# Antibody substitutions at a helical surface of a winged helix-turn-helix protein

A phenylalanine near the amino terminus gave this site its most distinctive feature: an aromatic ring set in a helix among glycines and acidic residues. The target was a winged helix-turn-helix domain-containing protein from Candidatus Omnitrophota, and the binder was an antibody Fv. All structures and binding effects described here were computed rather than measured, however plausible they appear.

Target sequence: MITEIGFVAGDIWRILDEKGSMKLSKVIKQVSHPEDLTLMAVGWLCREGHVTIVEKAHDRILELRKRNV

Starting design: VH: EVQLVESGGGLVQPGGSLRLSCAASGFTSSNGPWHWVRQAPGKGLEWVASIFQVFGLTYYADSVKGRFTISADTSKNTAYLQMNSLRAEDTAVYYCARPSPRTPSTYNAYWGQGTLVTVSS VL: DIQMTQSPSSLSASVGDRVTITCRASQSIYYGYAWYQQKPGKAPKLLIYSNNSLQSGVPSRFSGSRSGTDFTLTISSLQPEDFATYYCQQVKYASGTTFGQGTKVEIK

Backbone model:
């Protein structure tokens, strides 16, 4: 599970790096992974400080967290 | 054009060390993962190591854990495989491989030509 | 510990035949599988990823499917350029990623 979460996190990170920000629902549809693993990877990315979740109305938006470049 | 070019292979005695390099060009992002996959003469593919440099995560096959170290230099768009305490069973062609933007991180759309490592007395 | 068994280890077939290669994992939890083709003296080439997604530039006669822990590559009508060795790959739980031992597809 831990290895799988890391690989899925890598895929989510690369999508966000390319597209900027994205709705969580679109990320789940776009990655070719089970939804439960995808949500666990989002959680891991947030806990590690790589991704921020911003709530807008009923949507959750994923963004890469700003860090020193 | 996306390219991966491995280098640093050669003949080495058992117990020796060798450092492989993989230079990438044509990739739109230097932050993707790197994989090393080897193939012993006449044998199948064996995954060796992976790095997600943006996370500081590394993964190793059990057969090389503790002896090999994968690393990446984002500024040079290059990955490395430091191989220590080499054994005869490490003899193989070593491929560098990477996913495309559309493939999951573990599945390799791009491969280098390979570099031969021979561990022999 | 997850074991990957690719079958058959080799097969002989004629141009036009339907060919099926199977990978079976010893445990049930996986993302998905990829399939690679390798010709002598060449690097592997990605054919199928995420169980059934066809890589760009790969002919539509190649298809992948998954049923539980069984992962299948099918070549619907074998062509002369398809004689090669085929490898499955999957992410092993806790051990990283691994390849099957390969299936050599030979002419007749």
């Amino acid at each position: 599970m831990i290895t799988e979460i890391g690989f899925v996190a890598g895929d989510i990170w690369r999508i966000l790096d390319e597209k900027g920000s994205m709705k969580l629902s679109k990320v789940i549809k776009q990655v070719s992974h089970p939804e439960d693993l995808t949500l666990m990877a989002v959680g891991w990315l947030c806990r590690e400080g790589h991704v921020t979740i911003v709530e807008k109305a009923h949507d959750r938006i994923l963004e890469l967290r700003k860090r020193n470049v | 054009e996306v390219q991966l070019v491995e280098s640093g292979g050669g003949l080495v005695q058992p117990g020796g060390s060798l450092r492989l390099s993989c230079a990438a060009s044509g990739f739109t992002s230097s932050n993707g993962p790197w994989h090393w996959v080897r193939q012993a003469p006449g044998k199948g593919l064996e995954w060796v190591a992976s790095i997600f440099q943006v996370f500081g995560l590394t993964y190793y096959a059990d057969s090389v854990k503790g002896r090999f170290t994968i690393s990446a230099d984002t500024s040079k768009n290059t990955a490395y495989l430091q191989m220590n305490s080499l054994r005869a069973e490490d003899t193989a062609v070593y491929y560098c491989a990477r996913p495309s933007p559309r493939t999951p991180s573990t599945y390799n759309a791009y491969w280098g030509q390979g570099t031969l490592v021979t561990v022999s007395s | 510990d997850i074991q990957m068994t690719q079958s058959p280890s080799s097969l002989s077939a004629s141009v036009g035949d339907r060919v099926t290669i199977t990978c079976r994992a010893s445990q049930s939890i996986y993302y998905g599988y990829a399939w690679y083709q390798q010709k002598p003296g060449k690097a592997p080439k990605l054919l199928i990823y995420s169980n059934n997604s066809l890589q760009s530039g790969v002919p539509s006669r190649f298809s992948g499917s998954r049923s539980g822990t069984d992962f299948t590559l099918t070549i619907s009508s074998l062509q002369p350029e398809d004689f090669a060795t085929y490898y499955c790959q999957q992410v092993k739980y806790a051990s990283g990623t691994t390849f099957g031992q390969g299936t050599k597809v030979e002419i007749k």

Numbering runs sequentially along each chain. Antibody residues are marked VH or VL, and unmarked residues belong to the target. Besides Phe7, the helical part of the site included Gly10, Asp11, Trp13, Arg14, Trp44 and Leu45, while Ser32, His33, Pro34 and His50 lay in loops. Each variant was made from the best design so far and compared with it.

## The antibody loops and the helical face

The variant combining VH G32A/S105A with VL Y30M was predicted to bind worse than the starting design and was dropped. Its substitutions lay in CDR-H1, CDR-H3 and CDR-L1, respectively. Neither design could be placed reliably on the target, so no contacts were available to explain the difference.

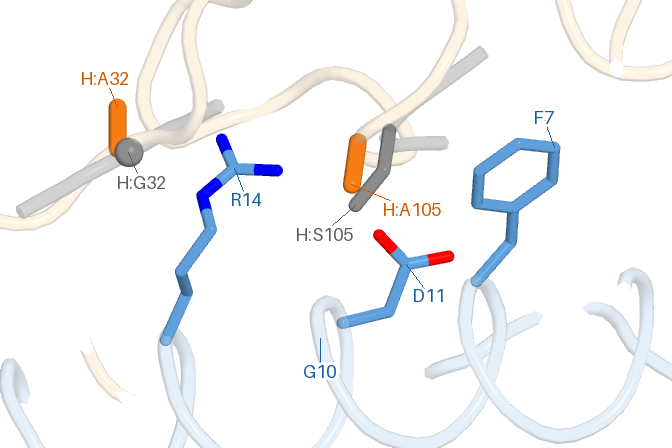
VH S105A and G32A near target Phe7, Gly10, Asp11 and Arg14, with old side chains in gray, new ones in orange and target residues in blue. These views use one predicted model apiece and draw its polar contacts as dashes; the text goes by what most predictions agree on, which may be fewer bonds.

VL Y93F left predicted affinity essentially unchanged. Removing this hydroxyl from CDR-L3 did not resolve how the antibody sat on the target, and the starting design was retained.

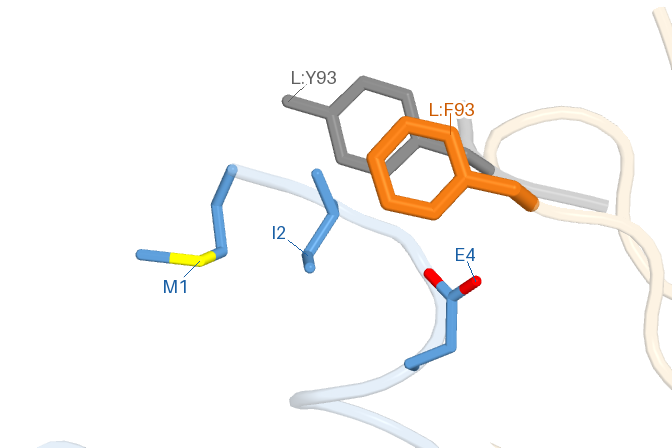
VL Y93F with target Met1, Ile2 and Glu4.

With VH F55L/P104K, predicted affinity rose, and both substitutions were carried forward. A well-defined complex now emerged. In CDR-H2, VH Leu55 nestled against Trp13, Trp44, Leu45 and His50, a largely hydrophobic group suited to a branched aliphatic side chain. In CDR-H3, VH Lys104 lay against Asp11, Ser32 and His33 and formed a hydrogen bond to the Ser32 backbone. Replacing proline may have freed the loop while bringing a positive charge near Asp11, but the contributions of the two substitutions could not be separated.

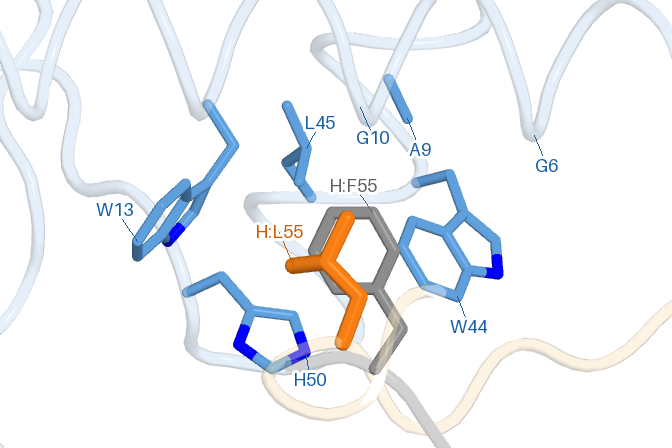
VH F55L among target residues including Trp13, Trp44, Leu45 and His50.

The predicted effect of VH S105L/T106R with VL G32E was positive, and this variant became the best design so far. VH Leu105 gave up the serine's side-chain hydrogen bond to Asp11 but kept the backbone one, and it added contact with Gly10, Asp11 and Arg14. Glycine leaves a hollow on a helix surface, which leucine may have filled. VH Arg106 rested on Phe7, as threonine had, and VL Glu32 grazed Ser32, where glycine had made no lasting contact. Elsewhere, VH His35 reached Phe7 and VH Leu55 reached Ala9, while VH Pro99 left Arg14. No single substitution could be credited with the gain.

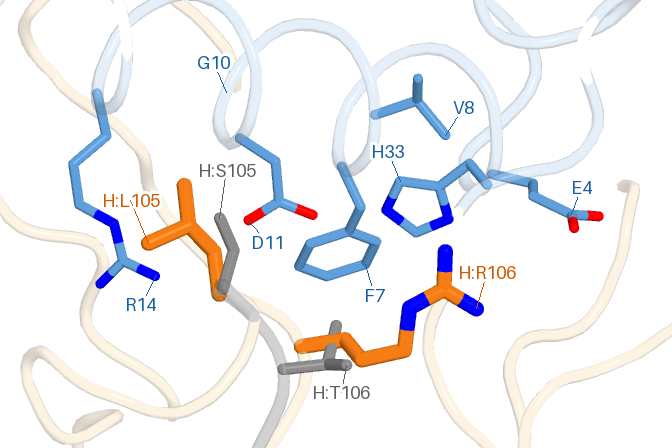
VH S105L/T106R with target residues including Phe7, Gly10, Asp11 and Arg14.

VH L55F/P101S/K104R was predicted to bind far more weakly and was discarded. It replaced the leucine between the target's tryptophans, a proline that only brushed Arg14, and the lysine bonded to Ser32, after which the complex could no longer be modelled with confidence. The earlier designs with VH Phe55 had also lacked a defined placement, suggesting that the ring fitted poorly, although either CDR-H3 substitution could have contributed.

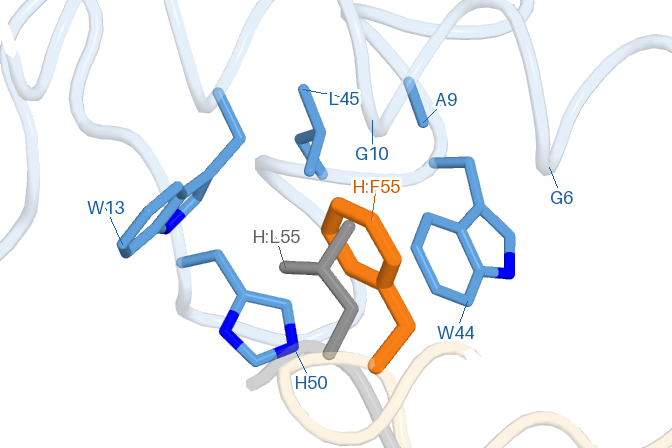
VH L55F with target Ala9, Trp13, Trp44, Leu45, His50 and neighbouring residues.

## CDR-L3 and the helix from Glu4 to Arg14

VL Y93S was predicted to bind more tightly and was kept. The tyrosine had made only glancing contact with Ile2, Thr3 and Glu4, and the serine merely skimmed Glu4. These contacts did not explain the gain, though a smaller side chain may have been easier to accommodate at the rim.

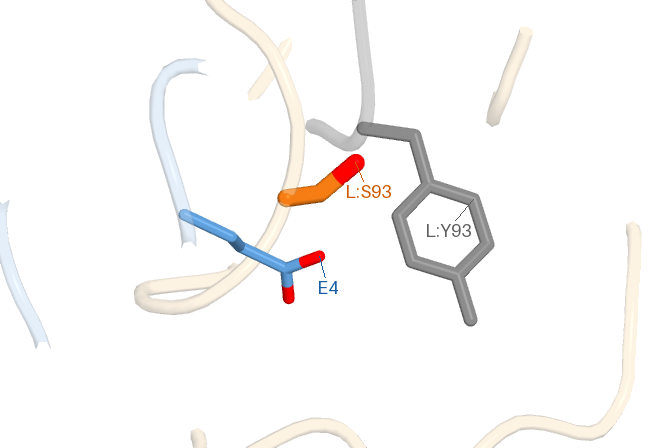
VL Y93S beside target Glu4, with the old binder superimposed on the new pose.

Predicted affinity rose with VH T28I/G32D/F52I, and all three substitutions were retained. In CDR-H1, VH Asp32 formed a salt bridge with Arg14, whereas the glycine had had no steady partner. In CDR-H2, VH Phe52 had lain against Gly10 and Trp13, and the isoleucine met Phe7 instead. VH position 28 made no persistent contact in either form. Charge pairing and nonpolar contact with the ring were both plausible sources of the improvement, but neither was tested alone.

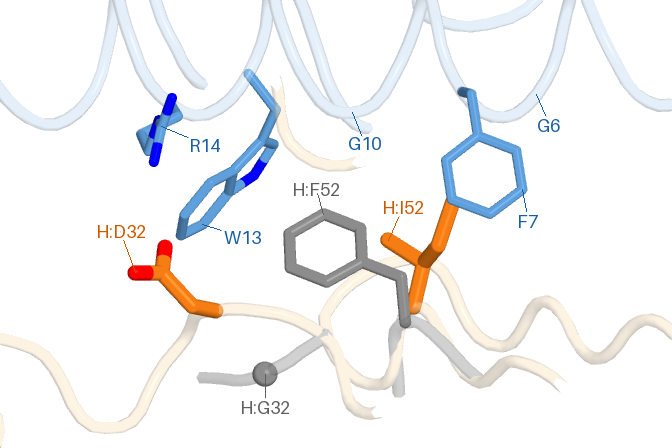
VH G32D/F52I with target Gly6, Phe7, Gly10, Trp13 and Arg14.

Combining VH R106L with VL K92Y had a negative predicted effect, and the pair was set aside. VH Leu106 still touched Phe7, and VL Tyr92 remained at the fringe of Glu4, so the contacts offered no clear cause. Both substitutions removed a positive charge near a helix bearing Glu4 and Asp11, which may have reduced electrostatic attraction.

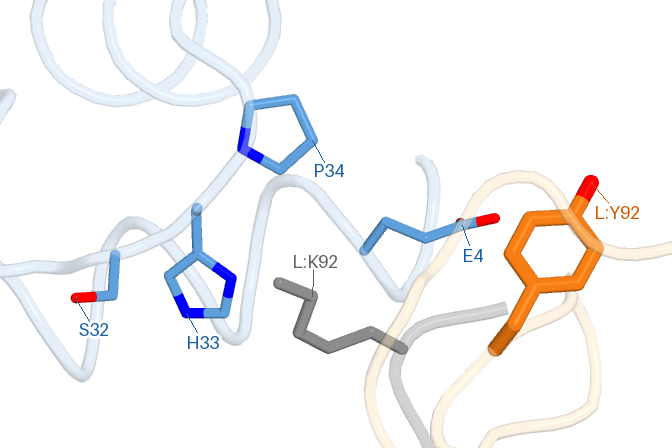
VL K92Y with target Glu4, Ser32, His33 and Pro34.

## CDR-H3 and the edges of the site

VH S100Y made predicted affinity fall sharply and was rejected. The backbone at this CDR-H3 position still formed a hydrogen bond to Arg14. The model even gained contact between VH Pro99 and Arg14, and a salt bridge between VH Arg102 and Glu18. The contacts therefore did not account for the loss, which may have reflected a need for serine within the loop itself.

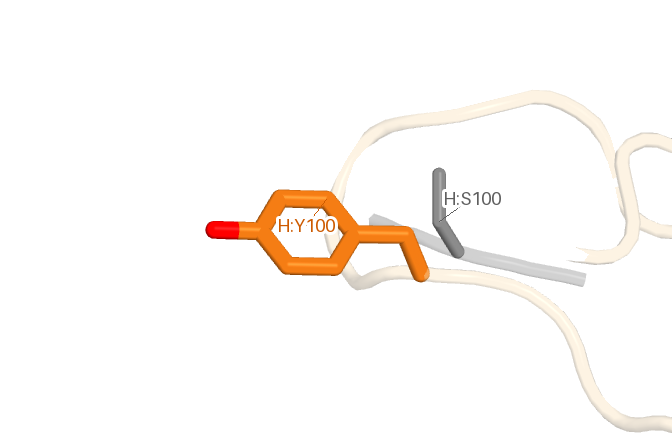
VH S100Y, with no target residue near enough to be drawn.

The variant carrying VH L55Y/K104W and VL A94R was predicted to bind much worse and was not kept. It had no reliable placement on the target. VL Ala94 had made no stable contact, whereas VH Leu55 had occupied the tryptophan patch and VH Lys104 had spanned Asp11 and the Ser32 loop. Bulky aromatic rings may have disrupted either VH site, although an effect of the new arginine could not be excluded.

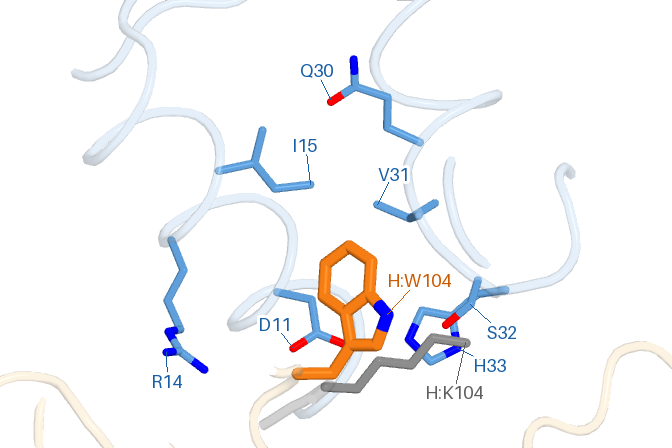
VH K104W with target residues including Asp11, Arg14, Ser32 and His33.

For VH Y59W with VL Y30R, the predicted effect was negative, leaving the best design so far in place. VH Trp59 preserved the tyrosine's contacts with Thr3 and Phe7, and added Gly6 and a hydrogen bond to the Thr3 backbone. VL Arg30 stayed against Pro34 and gained a salt bridge with Asp36. The new interactions left the decline unexplained, though polar contacts at an exposed edge often do little more than replace bonds to water.

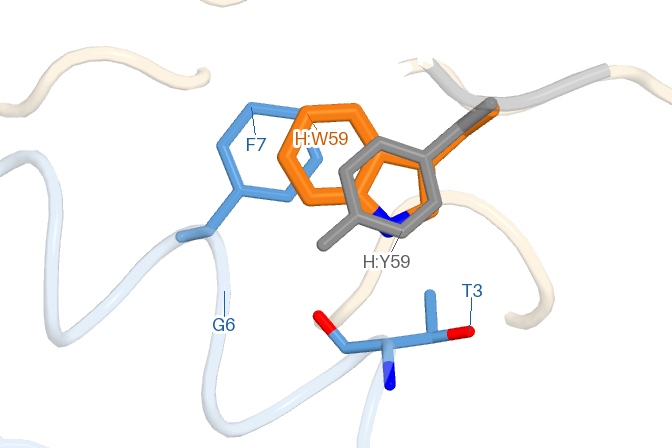
VH Y59W with target Thr3, Gly6 and Phe7.

VH S100D was predicted to bind far more weakly, so the serine stayed. The backbone hydrogen bond to Arg14 persisted, and VH Lys104 gained one to the Val31 backbone, so again no lost contact explained the result. Both a large aromatic residue and a small acidic one had now been costly here, which suggested that the loop depended on a compact, uncharged side chain or on the serine hydroxyl specifically.

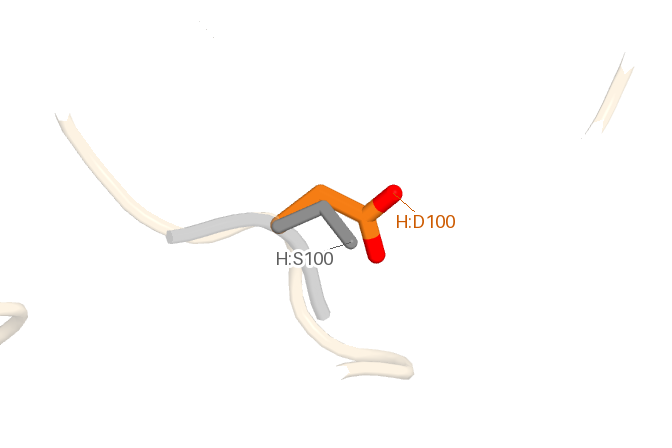
VH S100D, with no target residue within drawing range.

## The side chains around Trp44, Phe7 and Asp11

Predicted affinity fell steeply with VH S50V/L55H/L57Y, and these CDR-H2 substitutions were discarded. VH Val50 touched Phe7, as serine had. VH His55 retained Ala9, Trp44 and His50 and formed a hydrogen bond to the Gly6 backbone, but lost Trp13 and Leu45. VH Tyr57 kept Trp44 and lost Gly6. Elsewhere, VH Tyr59 parted from Phe7, and the VH Pro101 backbone bonded to Arg14. Poorer filling of the hydrophobic patch was a likely cause, consistent with the other rings tried at VH position 55, although that position was never varied alone.

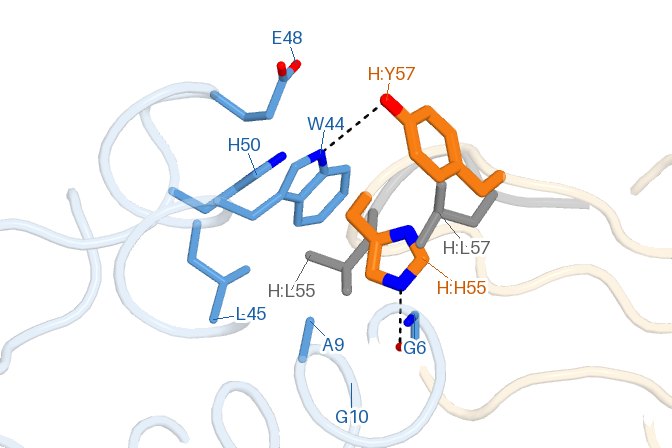
VH L55H/L57Y with target residues including Gly6, Ala9, Trp44, Leu45 and His50.

VH D32Y/I52L had a strongly negative predicted effect and was not adopted. VH Tyr32 lay against Arg14 but could not replace the salt bridge, while VH Leu52 lost Phe7 and only grazed Gly6 and Gly10. A backbone hydrogen bond to Arg14 also shifted from VH Ser100 to VH Pro101. The loss could have come from the missing charge, the altered branching beside Phe7, or both.

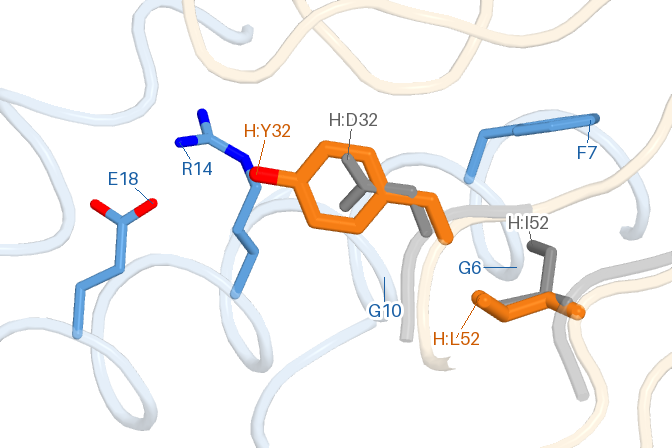
VH D32Y/I52L with target Gly6, Phe7, Gly10, Arg14 and Glu18.

The VH K104L/R106F variant was predicted to bind far worse and was rejected. VH Leu104 kept contact with Asp11 but lost His33 and Ser32, including the hydrogen bond. VH Phe106 remained on Phe7, yet VH His35 and VH Ile52 both left that ring, and VH Leu105 left Arg14. New contacts from VH Pro99 to Arg14 and from VL Glu32 to Ser32, the latter including a hydrogen bond, evidently did not compensate. As with VH R106L and VL K92Y, two positive charges had been removed, which again suggested a role for electrostatics.

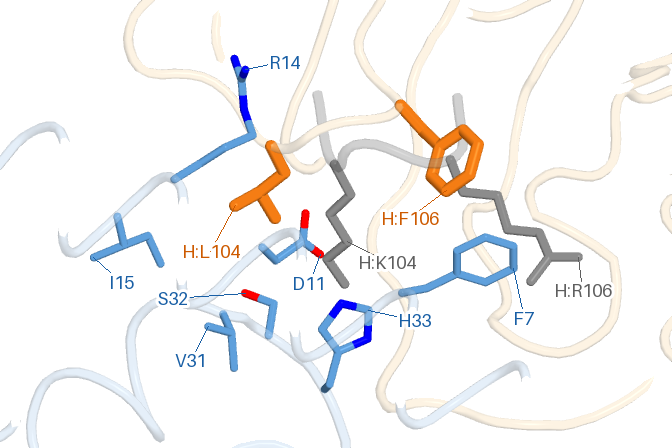
VH K104L/R106F with target residues including Phe7, Asp11, Arg14, Ser32 and His33.

## The interface as a whole

The best design overall carried VH T28I/G32D/F52I/F55L/P104K/S105L/T106R and VL G32E/Y93S. It was predicted to bind far better than the starting design, and its interface was modelled with confidence.

Final design: VH: EVQLVESGGGLVQPGGSLRLSCAASGFISSNDPWHWVRQAPGKGLEWVASIIQVLGLTYYADSVKGRFTISADTSKNTAYLQMNSLRAEDTAVYYCARPSPRTKLRYNAYWGQGTLVTVSS VL: DIQMTQSPSSLSASVGDRVTITCRASQSIYYEYAWYQQKPGKAPKLLIYSNNSLQSGVPSRFSGSRSGTDFTLTISSLQPEDFATYYCQQVKSASGTTFGQGTKVEIK

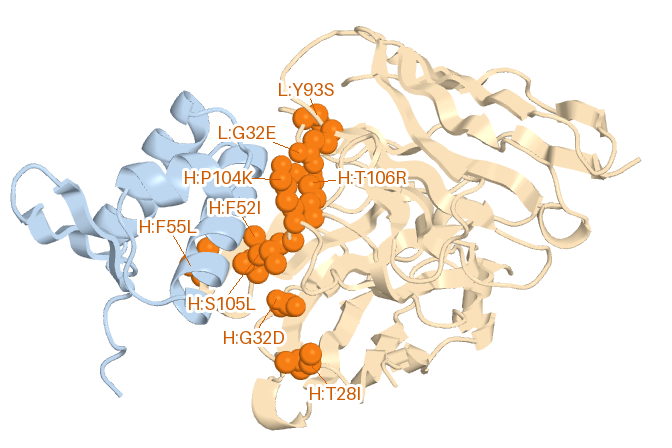
The whole final complex, with the target in pale blue, the binder in pale orange and side chains that differ from the start as orange spheres.

The predictions favored an interface carried mainly by VH, with aliphatic side chains against the target's aromatic ones. VH Leu55 occupied the patch formed by Ala9, Trp13, Trp44, Leu45 and His50, flanked by VH Val54 and VH Leu57. Phe7 was surrounded by VH His35, VH Ser50, VH Ile52, VH Tyr59 and VH Arg106. On the polar side, the preferred designs placed an acid at VH position 32 opposite Arg14, a lysine at VH position 104 between Asp11 and the Ser32 loop, and a leucine at VH position 105 over Gly10. Backbone hydrogen bonds tied CDR-H3 to Asp11 and Arg14. VL contributed little direct contact beyond VL Tyr30 on Pro34, and serine was preferred to tyrosine at VL position 93.

The clearest prediction of what to avoid was tyrosine or aspartate in place of VH Ser100, since each was tested alone. Combined substitutions also argued against rings at VH position 55, against replacing VH Lys104 or VH Arg106, and against altering the VH Asp32 and VH Ile52 pair. Extra hydrogen bonds or salt bridges at the periphery were not in themselves a sign of higher predicted affinity.